The target was a TPM domain-containing protein from Bacteroidales, possibly a single domain of it: MITEKQKEAVKELCQYVDNFCKENNLSAFMSVAASEDHPDGLEQIAGSIITGKTEHIVGSISGVVKANKNVYILLSMGLMQAYTRKADINTIPFDENLNMN

The starting design was an 88-residue minibinder: SEKNIFPVKNRMTFEQAKKFVRMAVRFASKDISDDDELVEKVLKVMVAVVKSEGFEAEAEFDKEKRIVVVRVKRGDEKVELTFKLKQN

All structures and binding effects described here came from a structure prediction model, not from laboratory measurements.

The binder's first strand paired with the target strand running from Q44 to I50, and the loop after it reached the target's D40 to L42. Two binder helices lay against a target helix, covering its hydrophobic Y72, I73, M77 and M80 and its polar Q81, T84 and R85. Each round below was compared with the parent sequence, meaning the best design up to that point.

In round 1, V8→Y came out behind in the prediction. The binder's V8 had paired its backbone with the target's Q44 and rested against that residue. Tyrosine may have been too bulky there, but the model could not place the variant reliably.

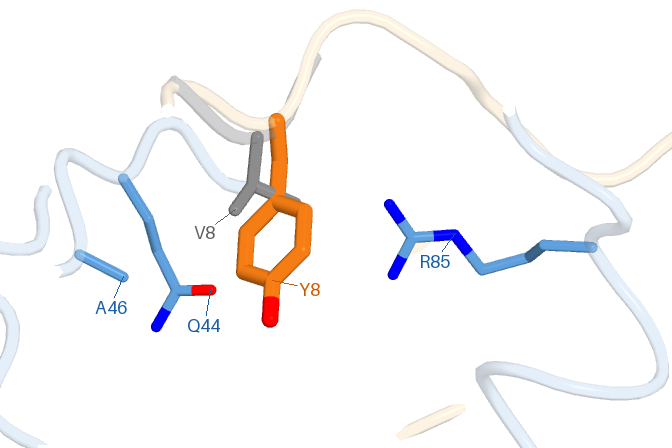
V8→Y beside the target's Q44, A46 and R85, with the old side chain in gray, the new one in orange and target residues in blue. Only one of the repeated predictions is pictured each time, with dashes for its possible hydrogen bonds; the discussion ignores those that don't recur across predictions.

Round 2, R11→Y + D31→E + M46→W, was expected to reduce affinity sharply. The loop arginine had hydrogen bonded to the target backbone at D40 and L42, while the binder's D31 and M46 only grazed the target helix. Lost hydrogen bonds or an oversized tryptophan could have been responsible, but no dependable complex emerged to tell them apart.

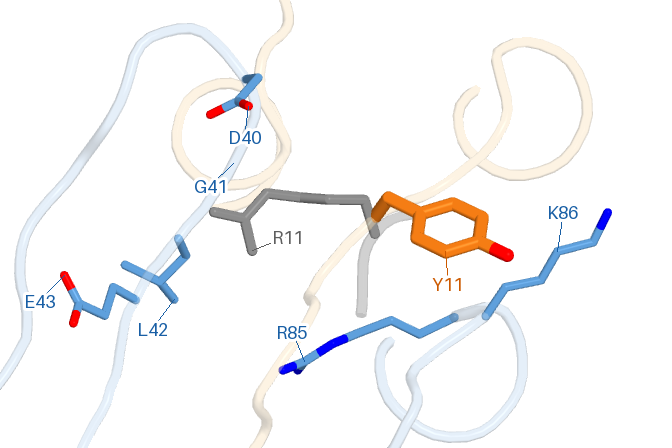
R11→Y near the target's D40, G41, L42 and E43.

With E2→V in round 3, predicted affinity stayed about level, and the parent sequence was kept. This strand position lost its backbone hydrogen bond to the target's I50, and the binder's M12 lost touch with the target's R85. Pairing at the tip of the strand appeared to matter little.

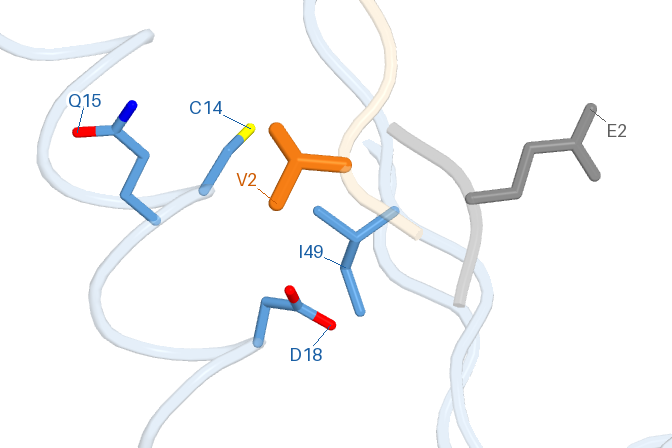
E2→V, with the old binder laid onto the new pose, near the target's C14, Q15, D18 and I49.

Round 4 tried F6→L, which made no real difference to the prediction and was not carried forward. Leucine kept the backbone hydrogen bond to the target's A46 but gave up the ring's packing there, suggesting that the backbone did most of the work.

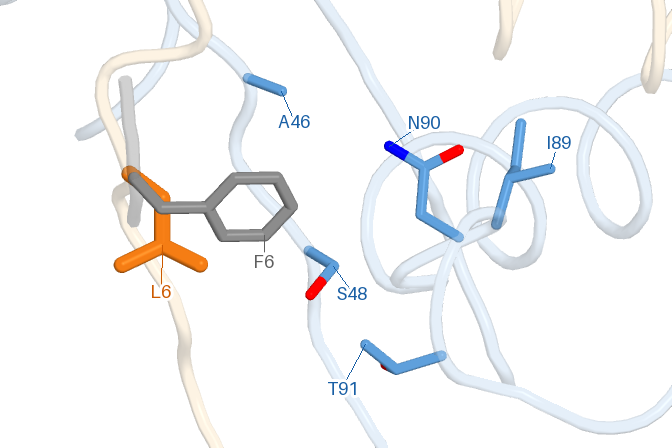
F6→L beside the target's A46, S48 and I89.

Round 5, E2→K + R11→G + F20→L, gave a poorer predicted binder. In the binder's first helix, F20 had touched the target's M77, M80, Q81 and T84, whereas the smaller leucine reached only M80. Glycine lost the arginine's loop contacts, and lysine lost the pairing with the target's I50, so the cost could not be assigned to one change.

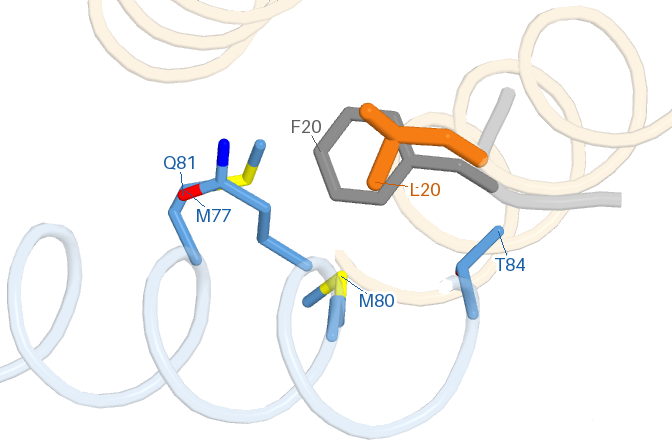
F20→L facing the target's M77, M80, Q81 and T84.

In round 6, N4→H + F20→D + F27→T decreased predicted affinity steeply. The binder's N4 had paired with the target's S48, and both phenylalanines had covered the target helix. The new binding geometry was uncertain, but small polar side chains, especially a charged aspartate, were probably poor partners for a methionine-rich surface.

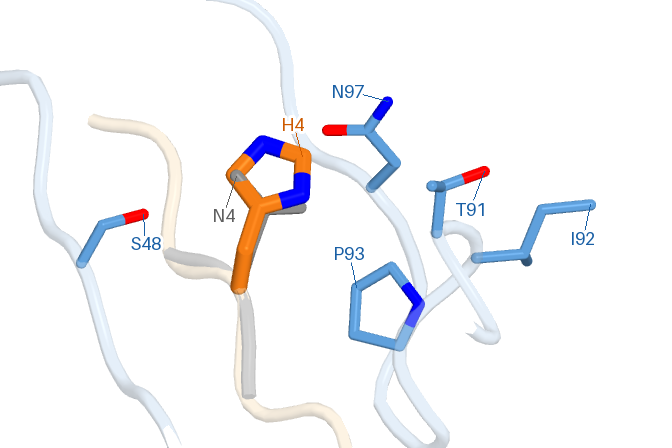
N4→H among the target's S48, T91, I92 and P93.

Round 7 combined Q16→D + F27→Y + M46→V and came out far behind in the prediction. The binder's Q16 had hydrogen bonded to the backbone of the target's T84, which an aspartate side chain normally cannot do as a donor. Tyrosine added a hydroxyl to a ring that had sat against the target's Y72, S76 and M80. Without a trustworthy modelled complex, the cause remained open.

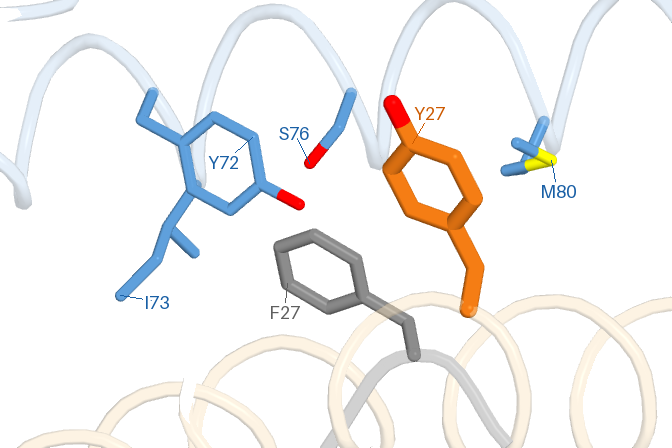
F27→Y beside the target's Y72, I73, S76 and M80.

I5→M, in round 8, left predicted affinity essentially unchanged, so the parent sequence stood. Isoleucine had reached from the strand to the target's K11, C14 and F94, while methionine met K7, V10, K11 and I45. One set of packing contacts seemingly replaced another of similar value.

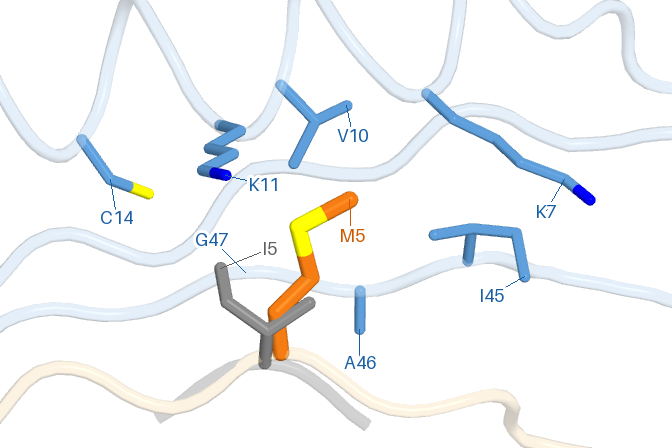
I5→M among the target's K7, V10, K11, C14 and I45.

Round 9, K19→L, was expected to enhance affinity and became the parent sequence. Lysine in the first helix had only brushed the target's Y83 and T84, but leucine settled against T84 and I89. The binder's E15 and Q16 also gained contact with that isoleucine, and Q16 hydrogen bonded to the target backbone at A87. A nonpolar side chain probably gave this target loop a better surface to rest on.

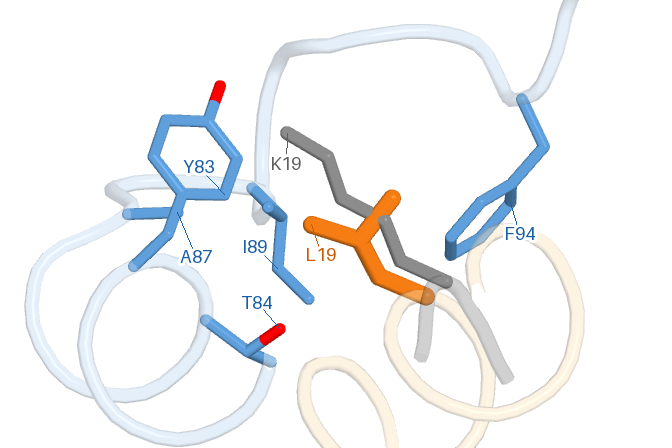
K19→L near the target's Y83, T84, A87 and I89.

In round 10, S52→Y was expected to hurt binding badly. Like serine, tyrosine at this end of the second helix touched the target's L42 and shared a backbone hydrogen bond with it. Elsewhere, the binder's V45 lost the target's I73, while the binder's D31 gained a hydrogen bond to the target's Y72. These shifts did not explain so large a drop.

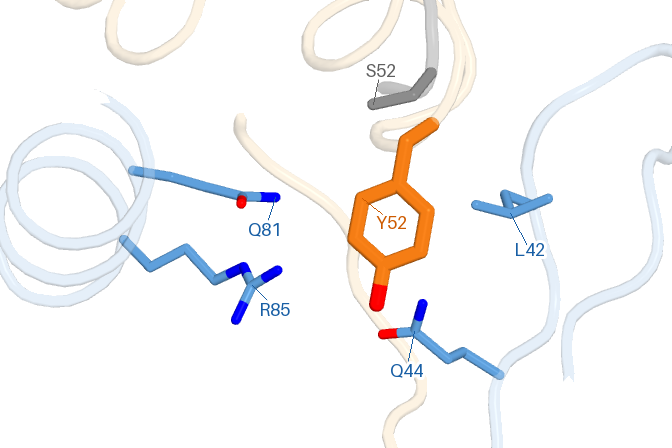
S52→Y beside the target's L42, Q44, Q81 and R85.

Predicted affinity after round 11's G54→N decreased. Asparagine made firmer contact with the target's D40, but the binder's Q16, K18 and V42 lost contacts with the target's A87, F94 and M77, respectively. The binder's loop may have needed glycine's small size or backbone freedom.

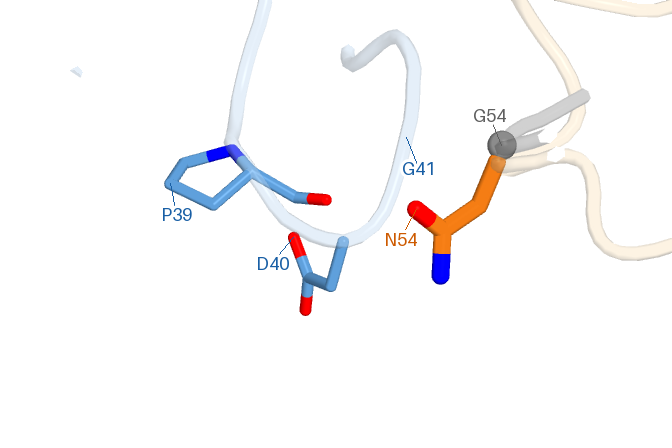
G54→N next to the target's P39, D40 and G41.

Round 12, I32→F, produced a better predicted binder and was carried forward. The loop isoleucine had made no consistent contact with the target, whereas phenylalanine reached its Y72 and I73. The binder's D31 also gained a hydrogen bond to that tyrosine. The larger ring plausibly extended hydrophobic cover along the target helix.

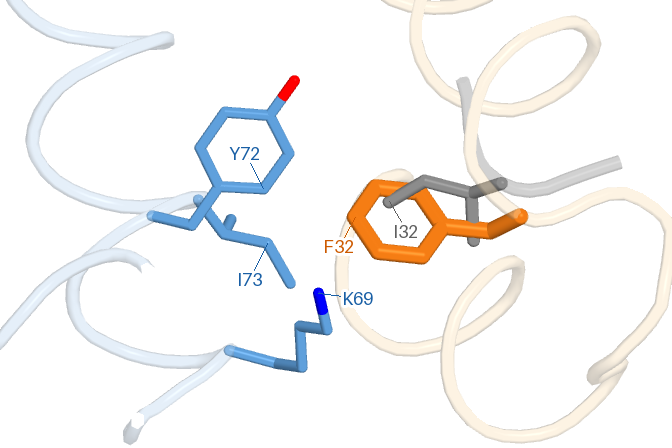
I32→F near the target's K69, Y72 and I73.

In round 13, F20→L + M23→H + E53→T gave a much poorer predicted binder. Leucine again touched only the target's M80, while histidine kept methionine's contacts with the target's M80 and Y83. Threonine lost the glutamate's hydrogen bond to the target's Q81 and its salt bridge to R85. Both packing and polar losses may have contributed.

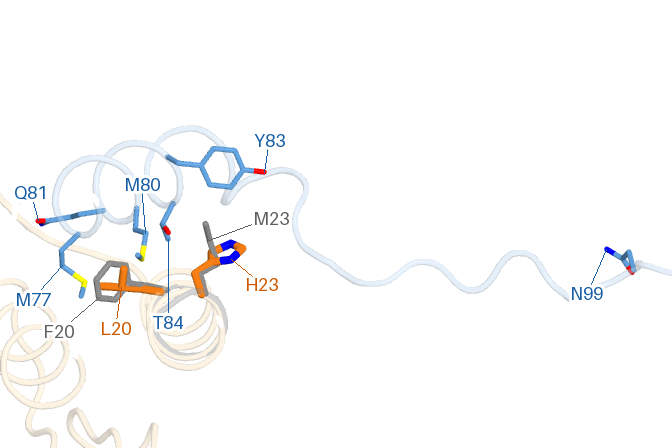
F20→L + M23→H facing the target's M77, M80, Q81, Y83 and T84.

Round 14 tested E53→D alone, and predicted affinity fell sharply. Aspartate kept the negative charge but lost both polar links to the target's Q81 and R85. The binder's A24 and V42 also lost contact with the target's M77. Being one carbon shorter, aspartate apparently lacked the necessary reach from the second helix.

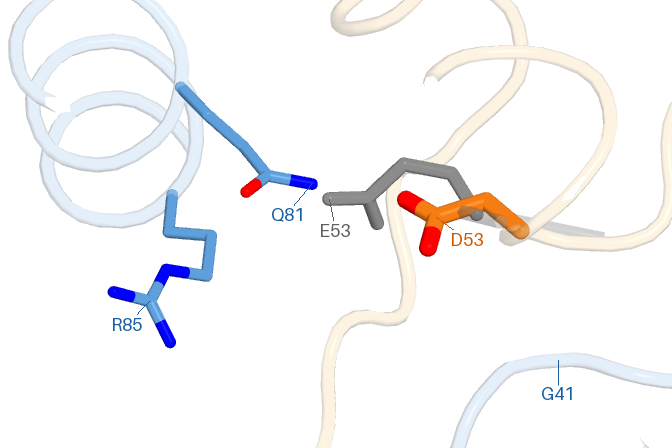
E53→D beside the target's G41, Q81 and R85.

Round 15, K3→I + M12→F + R22→Y, came out ahead in the prediction and became the parent sequence. On the strand, isoleucine traded lysine's hydrogen bond to the target's Q15 for packing against C14, Q15 and D18, while retaining I49. In the loop, phenylalanine spanned the target's Q81, T84 and R85, where methionine had by then touched only Q81. In the first helix, tyrosine reached the target's L98 and M100, where arginine had found no lasting partner. Each change added packing, so none could be credited alone.

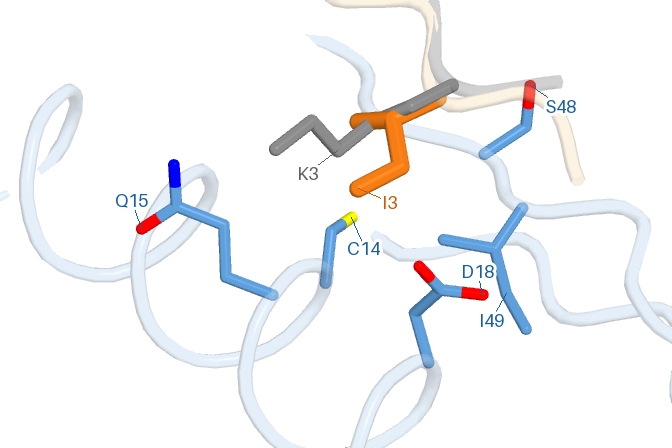
K3→I among the target's C14, Q15, D18 and I49.

In round 16, N10→A + R11→H + M46→L roughly tied with the parent sequence in the prediction and was not kept. Histidine retained a hydrogen bond to the backbone of the target's D40 but lost arginine's other contacts, including a salt bridge to that residue. Possibly in compensation, the binder's K9 formed its own bridge there, and A10 paired with the target's L42 backbone. Leucine, like methionine, only skimmed the target's M77.

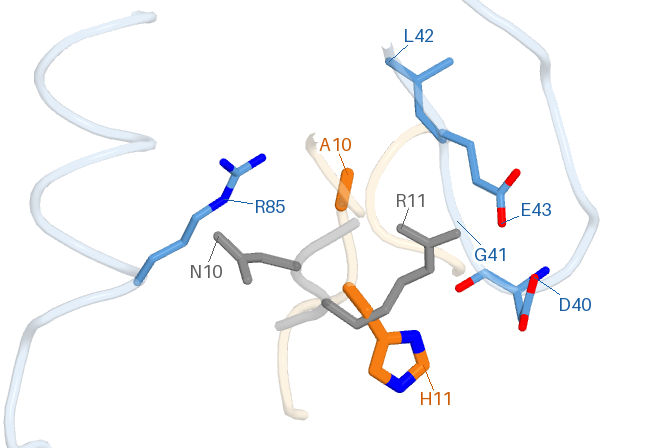
R11→H + N10→A near the target's D40, G41, L42, E43 and R85.

The best design carried K3→I + M12→F + K19→L + R22→Y + I32→F: SEINIFPVKNRFTFEQAKLFVYMAVRFASKDFSDDDELVEKVLKVMVAVVKSEGFEAEAEFDKEKRIVVVRVKRGDEKVELTFKLKQN

It was a far better predicted binder than the start, with a confidently modelled interface in which its fourth strand also paired with the target's E96, L98 and M100.

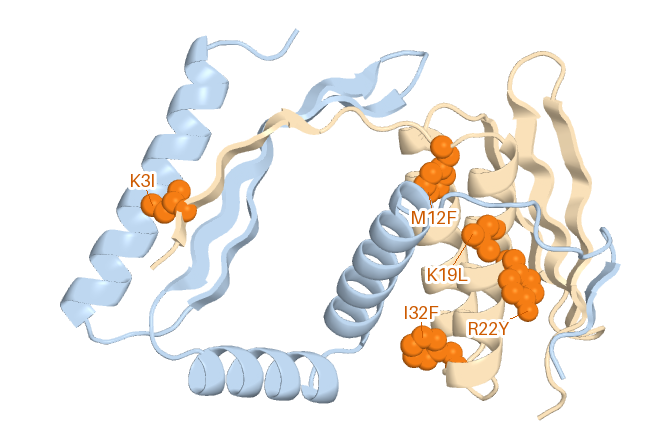
The whole final complex, with the target in pale blue, the binder in pale orange and the side chains that differ from the start as orange spheres.

For this target, the predictions favored a binder that paired a strand with the target's Q44 to I50 and spread hydrophobic side chains over the neighboring helix. The binder's F20, M23 and F27 formed the center of that cover, although they were only ever changed alongside other positions. At its edges, leucine at binder position 19 and phenylalanine at 32 each helped, as did I3, F12 and Y22 as a group. The clearest polar preference was for glutamate at binder position 53, long enough to reach the target's Q81 and R85.

The predictions tolerated the hydrophobic replacements tried at binder positions 2, 5 and 6, as well as a loop with histidine at 11 that still held the target's D40. They argued against putting tyrosine at 8 or 52, replacing glycine 54 with asparagine, shortening the side chain at 53, or making combined changes that removed the aromatic ring at 20.